# Nanobody variants against a TfoX N-terminal domain-containing protein

A phenylalanine on a loop of the target was the landmark of this site, with side chains from all three CDRs of the starting nanobody gathered around it. The target was a TfoX N-terminal domain-containing protein from the Terrabacteria group. However plausible they look, the structures and binding effects described here were computed, not measured.

Target sequence: MTMVKANQHSKDFFLSLVPDDPRVATRPMFGNLAAFVNGNMFFCLLGDSVAVRLSESERETLLEEDGAAQFEPISGRPMREYVTIPDEWRDELPRMEEWIHRSLTWAAMMPEKKPKPRKRAKNV

Starting nanobody: QLQLVESGGGLVQAGGSMRLSCAASGSISDYVMGWHRQAPGKQRELVAAIYGGDTYYDDSVKGRFTISRDNTKNTVYLQMNSLKVEDTAVYYCARSDDIFFDTAYWGQGTQVTVSS

Predicted complex (target, then binder):
């Protein structure tokens, strides 16, 4: 099974949509891209599609839209907090931007993800 | 419950090589497997990952590190060549359902120290 990878056009498009916020950082992942706020992923690119992390109530709202779907980058393994934004909204950028900002707002309220290394068992 | 056990870390001189192993107590064949590292004072970062025939490497290790897997032994490897002092970190093995490692099982880590 081959993993989906984004082409340069899709990467440029994704990067143009990343909010201009000093708390936000973008990282490449398996030929795709993801954006993080305070270490929490909120907005990501898989192939030609983008997905956002949302509260439960906002996921339910977005999923009512035609073309929105449960984000599932590996078949059979959904990422439950994420919803794929409808591809048709590429012709309606303000709609995409609205939901990306809702996602940023939600994720920015999460506790900062500082990696805490597990305590190493020096005597093991 | 799945357990991941890293081994092969230690002290090595800059320019040297080292091979890390990660033994899993269950199947790895249908999962994303990865090596992450955490240097002192830094956030944990993805170093290399493998899923099916696809691999990913961070730019800082591309050309020097190679991830591989043996599905019959449920083991993932990281071959590290041309080591630099900057590669000093605790290296963690991870198994994930997704390519972003948003939720993953983590090993305890193995220390790699590169001396000049």
């Amino acid at each position: 099974m081959t993993m989906v990878k984004a082409n340069q056009h899709s990467k440029d498009f994704f990067l143009s949509l990343v909010p201009d916020d000093p708390r936000v950082a973008t990282r490449p992942m398996f030929g795709n891209l993801a954006a993080f706020v305070n270490g929490n992923m909120f907005f990501c690119l898989l192939g030609d599609s983008v997905a956002v992390r949302l509260s439960e109530s906002e996921r339910e709202t977005l999923l009512e839209e035609d073309g929105a779907a449960q984000f599932e980058p590996i078949s059979g393994r959904p990422m439950r907090e994420y919803v794929t934004i409808p591809d048709e909204w590429r012709d309606e950028l303000p709609r995409m931007e609205e939901w990306i900002h809702r996602s940023l707002t939600w994720a920015a309220m999460m506790p900062e993800k500082k990696p805490k290394p597990r305590k190493r068992a020096k005597n093991v | 419950q799945l357990q991941l056990v890293e081994s092969g870390g230690g002290l090595v001189q800059a320019g040297g090589s080292m091979r890390l192993s990660c033994a899993a107590s269950g199947s790895i064949s249908d999962y994303v497997m990865g090596w992450h590292r955490q240097a002192p004072g830094k956030q944990r970062e993805l170093v290399a990952a493998i899923y099916g025939g696809d691999t990913y490497y961070d730019d800082s290790v591309k050309g020097r590190f190679t991830i591989s897997r043996d599905n019959t032994k449920n083991t993932v490897y990281l071959q590290m060549n041309s080591l630099k002092v900057e590669d000093t970190a605790v290296y963690y093995c991870a198994r994930s359902d997704d390519i972003f490692f948003d939720t993953a099982y983590w090993g305890q880590g193995t220390q790699v120290t590169v001396s000049s």

Numbering runs sequentially along each chain and follows no antibody scheme. The loop phenylalanine, target F30, initially touched binder V32 in CDR1, A49, Y51, D54 and Y56 in CDR2, and I99 in CDR3. Nearby, binder F100 lay in a hydrophobic patch formed by target M29, A34, M41, C44, F71 and M79. Binder D54, D97 and D102 made salt bridges with target K5, R77 and K113, respectively.

Step 1. The CDR2 edit Y56D was predicted to boost binding and was carried forward. The tyrosine had rested against target F30 and hydrogen bonded to the backbone of target P28. The aspartate stayed against F30 and bonded to that residue's backbone instead. A short side chain that accepts hydrogen bonds may fit the edge of this loop better than a long aromatic one.

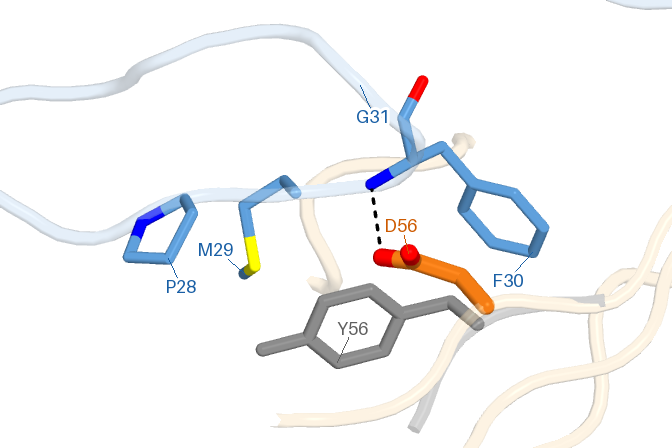
Y56D beside target P28, M29, F30 and G31, with the old side chain in gray, the new one in orange and target residues in blue. Only one of the repeated predictions is pictured each time, with dashes for its possible hydrogen bonds; the text follows the consensus of the predictions, so the two can differ.

Step 2. Together, V32I in CDR1 and D54E in CDR2 were computed to be about neutral and were not kept. The larger isoleucine reached target I74 as well as F30, while the glutamate stayed near target T2 but lost the aspartate's hydrogen bond to the M3 backbone. Elsewhere, binder D102 gained a salt bridge with target K113, and binder Y51 came away from target F30. The gains and losses may have canceled.

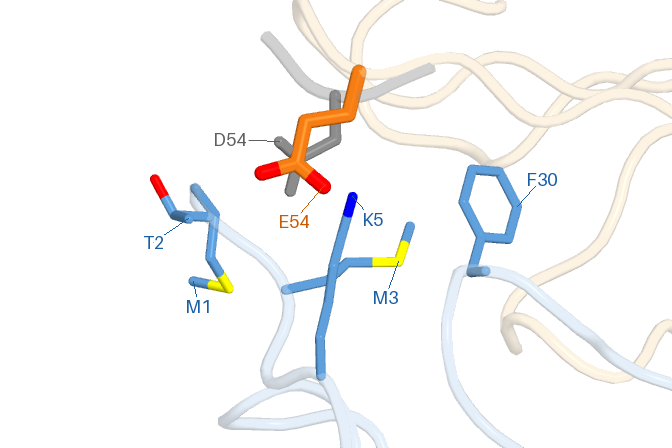
D54E with target M1, T2, M3, K5 and F30.

Step 3. A49F, in CDR2, was expected to hurt binding and was dropped. The alanine had touched target F30, and the new ring reached target M3 as well, but the nanobody shifted on the target. Despite some new contacts, binder V32 and Y51 lost their hold on F30, and binder D56 lost its bond to the F30 backbone. The extra bulk probably crowded out its neighbors.

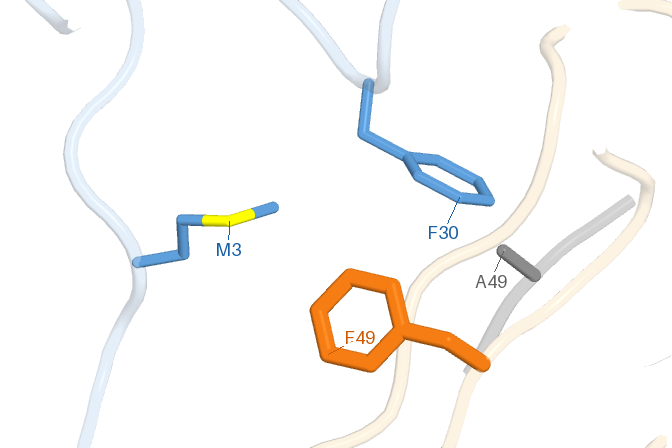
A49F with target M3 and F30.

Step 4. In CDR3, D98I was computed to be strongly unfavorable and was discarded. Both side chains touched target M79, but with isoleucine the binding pose moved: binder F100 lost target C44 and M79, and binder D102 also lost M79. Although a hydrophobic residue might seem a natural partner for methionine, the aspartate may have helped hold CDR3 in a shape that seated the residues after it.

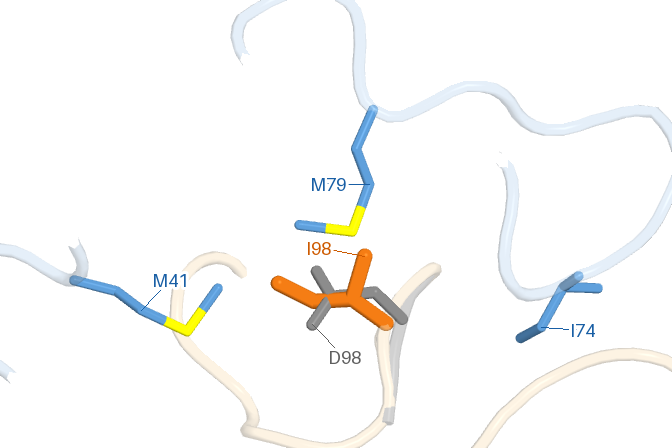
D98I with target M41, I74 and M79.

Step 5. The CDR2 edit Y51F left predicted binding about the same, so the tyrosine stayed. Either ring lay against target M1, M3, F30 and I74. On this nonpolar surface the ring appeared to do the work, with little contribution from the hydroxyl.

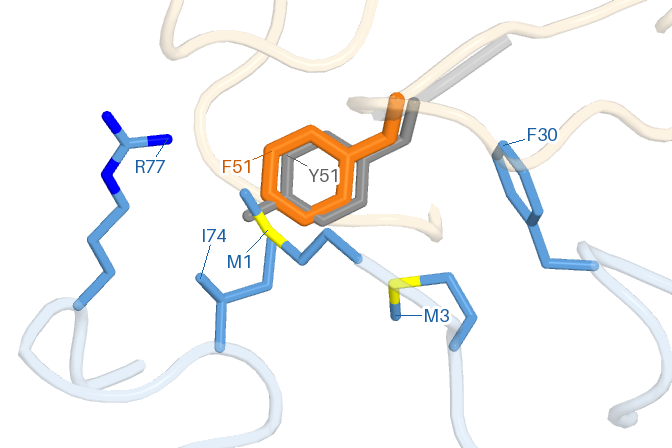
Y51F with target M1, M3, F30, I74 and R77.

Step 6. G52S, also in CDR2, was expected neither to help nor to hurt, and was not adopted. Glycine and serine alike only grazed target M1. There seemed to be room for a small side chain here, but no useful partner for it.

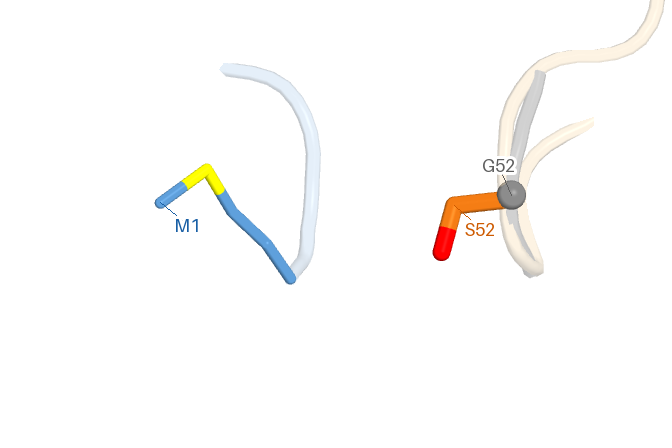
G52S with target M1.

Step 7. Combining D54Q in CDR2 with D97Q in CDR3 was predicted to boost binding, and both joined Y56D in the best design so far. Binder Q54 kept the contact with target T2 and the bond to the M3 backbone, added a bond to the M1 backbone, and leaned on M3 and F30. Glutamine is longer than aspartate and can donate as well as accept hydrogen bonds, which may suit the exposed backbone of the target's N-terminus. Next to it, the binder T55 backbone bonded to target K5, and binder D56 formed a salt bridge with that lysine. Binder Q97, in contrast, gave up the salt bridge to target R77 and only skimmed I74 and R77. That bridge was apparently dispensable, though neither edit could be credited separately.

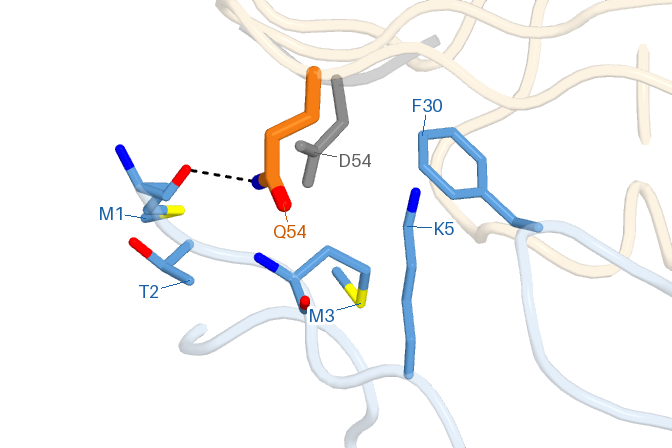
D54Q with target M1, T2, M3, K5 and F30.

Step 8. Reversing a CDR3 charge with D102R was predicted to diminish binding sharply, and the edit was rejected. The aspartate had touched target M41, M79 and Y82 and hydrogen bonded to Y82. Arginine kept the backbone bond to target K113 but lost both the M41 contact and the bond to Y82. It also brought a long, positive side chain toward the target's lysine-rich tail, probably a poor electrostatic match.

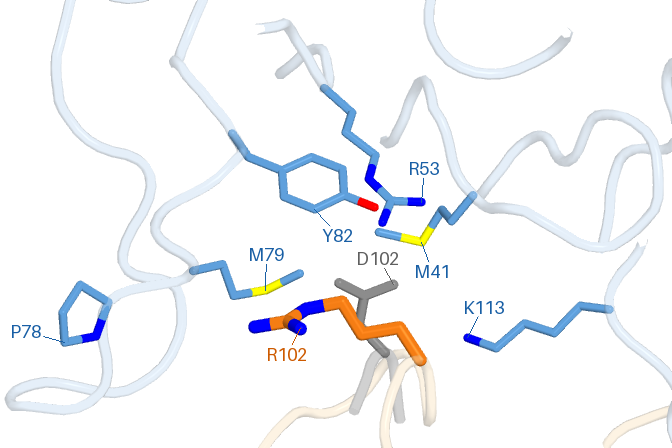
D102R with target M41, R53, P78, M79, Y82 and K113.

Step 9. A49M in CDR2 was computed to be highly unfavorable, so the alanine remained. Methionine touched target F30 as alanine had, but binder V32 and Y51 lost contact with F30, and Y51 also lost target M1. As in step 3, a larger residue seemed to displace its neighbors, even with a flexible side chain.

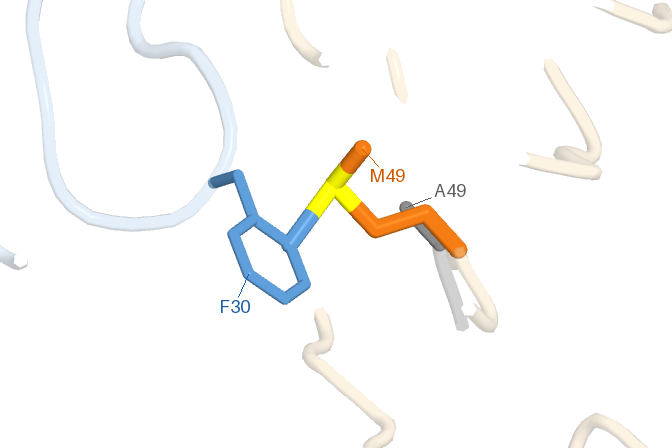
A49M with target F30.

Step 10. The pair Y51R in CDR2 and D98R in CDR3 was expected to hurt binding severely and was set aside. The tyrosine had covered target M1, M3, F30 and I74, and the aspartate had touched target M79. The variant could not be placed reliably on the target, so its contacts were unknown. Arginines facing these nonpolar residues were a plausible cause, but the share of each edit was unclear.

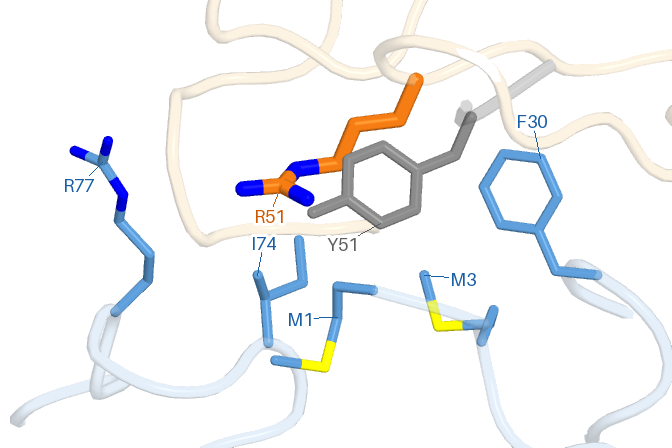
Y51R with target M1, M3, F30, I74 and R77.

Step 11. With T55Y in CDR2, computed binding hardly changed, and the threonine was retained. This position bonded to target K5 through its backbone, which tyrosine did too, probably explaining the tolerance. The salt bridge from binder D56 to target K5 disappeared at no evident cost.

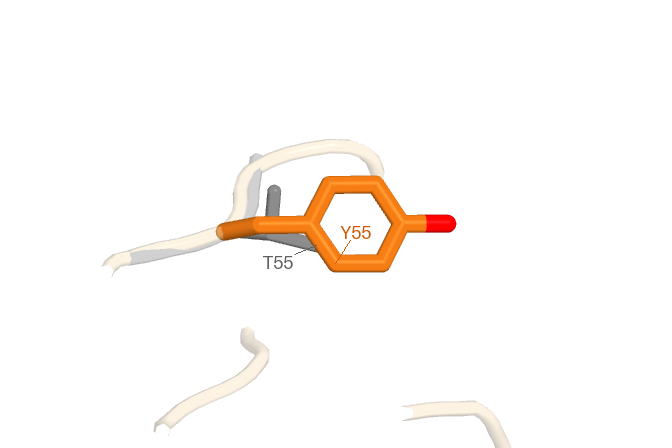
T55Y, with no target residue near enough to be drawn.

Step 12. Y31E in CDR1, made together with D102R in CDR3, was predicted to diminish binding greatly, and neither was kept. Binder position 31 only brushed target R77 before and after, so the glutamate gained no salt bridge. Binder R102 again lost target M41 and the hydrogen bond to Y82, while binder T55 and D56 lost their links to target K5. Given step 8, the arginine was probably enough to account for the decline.

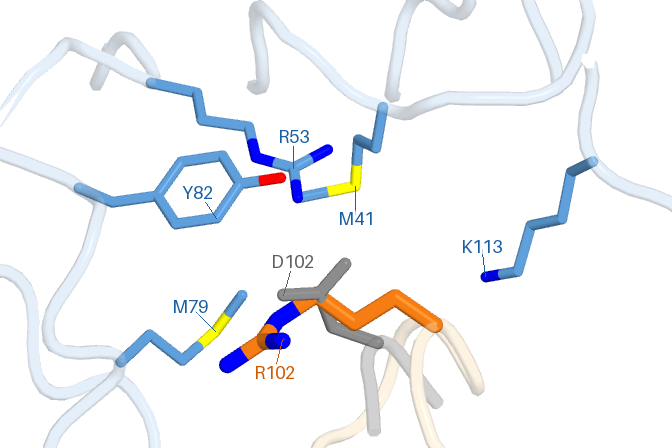
D102R with target M41, R53, M79, Y82 and K113.

Step 13. T55K in CDR2 and F100Y in CDR3 were jointly computed to be neutral, leaving the best design so far unchanged. The lysine preserved the backbone bond to target K5. The tyrosine occupied much the same hydrophobic patch as the phenylalanine, exchanging target N32 for P73 and adding a hydrogen bond to the target L45 backbone. Any benefit may have been offset by the cost of burying a hydroxyl, or by the loss of the bond from binder D56 to the target F30 backbone.

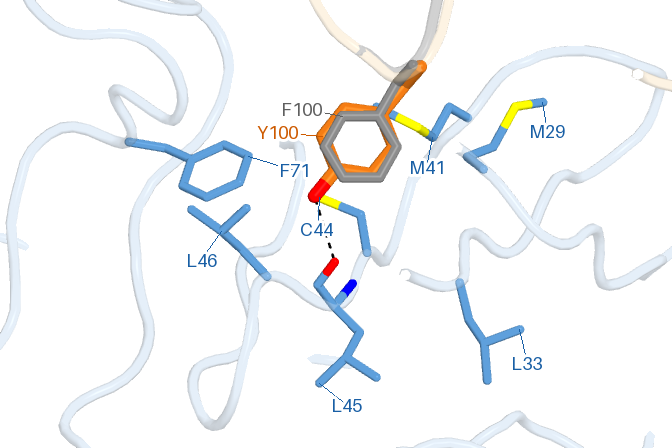
F100Y with target M29, L33, M41, C44, L45, L46 and F71.

Step 14. Pairing Y31H in CDR1 with Y51L in CDR2 was expected to hurt binding, and both were dropped. Histidine, like the tyrosine before it, had only a glancing contact with target R77. Leucine lost target M1 and scarcely reached M3, F30 and I74, and binder Q54 also came away from F30. The contacts suggested that leucine was too small to replace a broad ring, although it was not tested alone.

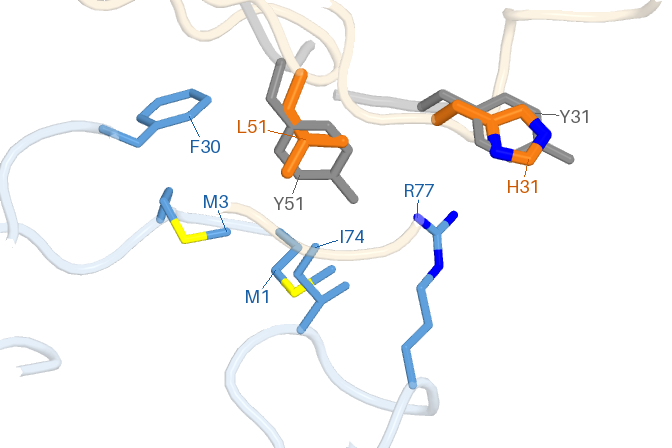
Y51L and Y31H with target M1, M3, F30, I74 and R77.

Step 15. Y51F in CDR2 with Q97V in CDR3 was computed to be very unfavorable and was not carried forward. The phenylalanine kept target M3, F30 and I74 but lost M1, while the valine sat closer against target R77 than glutamine had. Binder T55 and D56 lost their links to target K5, and binder F100 lost target M79. Since Y51F alone had been neutral in an earlier background, the likelier cause was the valine or the combination. A β-branched residue may have altered the path of CDR3.

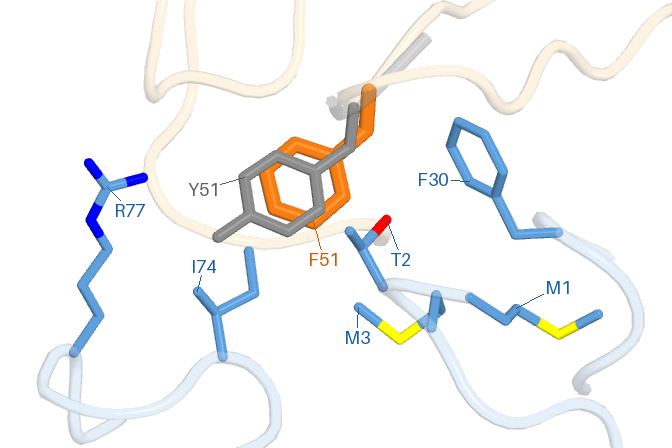
Y51F with target M1, T2, M3, F30, I74 and R77.

Step 16. A49R in CDR2 and D98N in CDR3 were together predicted to diminish binding by a wide margin and were rejected. Arginine reached target M3 as well as F30, and asparagine kept the contact with target M79. However, binder framework residue L46 lost target M29, and binder T55 and D56 lost their hydrogen bonds to target K5 and F30. Crowding at position 49 would agree with steps 3 and 9, but removing the charge at position 98 may also have mattered.

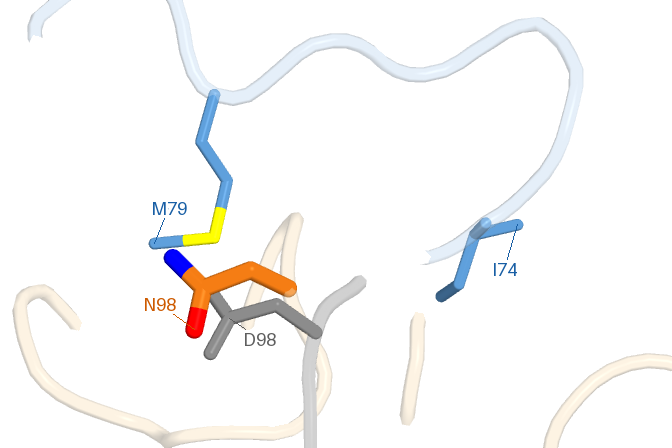
D98N with target I74 and M79.

Step 17. Q54D in CDR2, combined with I99P in CDR3, was expected to help binding, and both edits were kept. The proline retained the isoleucine's contacts with target M3 and F30 and added P73 and I74. Its compact ring may have fitted this nonpolar surface while stiffening CDR3. The restored aspartate lost the bond to the target M1 backbone, kept the one to M3, and took over the salt bridge to target K5 from binder D56. The gain came even though binder D56 lost its bond to the target F30 backbone and binder R44 moved near the like-charged target K116. Neither edit was tested separately.

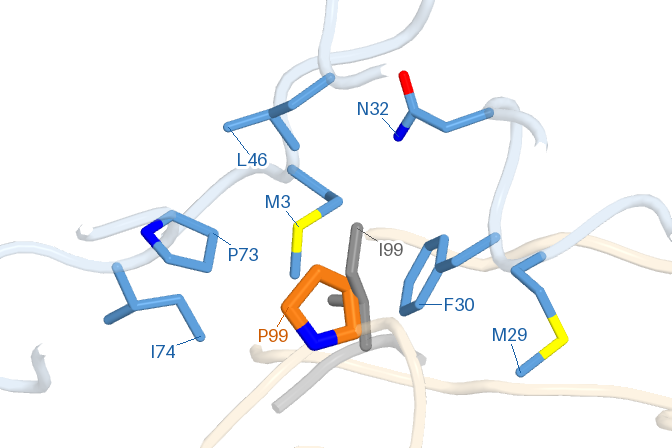
I99P with target M3, M29, F30, N32, L46, P73 and I74.

The design from step 17 was the best overall, with predicted binding far better than that of the starting nanobody and a confidently modelled interface. It differed from the start by Y56D, D97Q and I99P, position 54 having returned to aspartate.

Final nanobody: QLQLVESGGGLVQAGGSMRLSCAASGSISDYVMGWHRQAPGKQRELVAAIYGGDTDYDDSVKGRFTISRDNTKNTVYLQMNSLKVEDTAVYYCARSQDPFFDTAYWGQGTQVTVSS

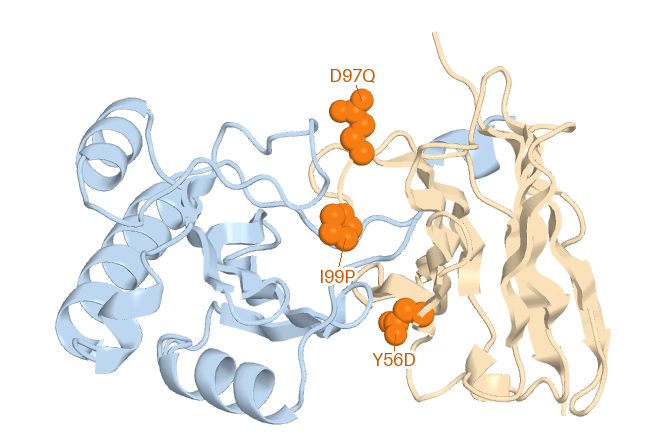
The whole final complex, with the target in pale blue, the binder in pale orange and the side chains that differ from the start as orange spheres.

Overall, the predictions favored a binder that enclosed target F30 without crowding it. On the binder, that meant a small alanine at 49, an aromatic ring at 51 and a short aspartate at 56, which in the final model bonded to the target G31 backbone. Proline at 99, introduced alongside aspartate at 54, extended the nonpolar contact to target P73 and I74. The target's N-terminus was held by a hydrogen-bonding residue at binder position 54 and by the backbone of 55, whose side chain could vary.

In the rest of CDR3, the predictions favored phenylalanine or tyrosine at 100 for the methionine-rich patch, aspartate at 98 beside target M79, and aspartate at 102 next to target Y82 and K113. Glutamine served at 97 without a salt bridge. They argued against bulk at binder position 49, isoleucine at 98 and arginine at 102 and, from paired edits only, against losing the ring at 51 or placing valine at 97. Added contacts were generally not favored when they came at the expense of neighbors already seated on target F30.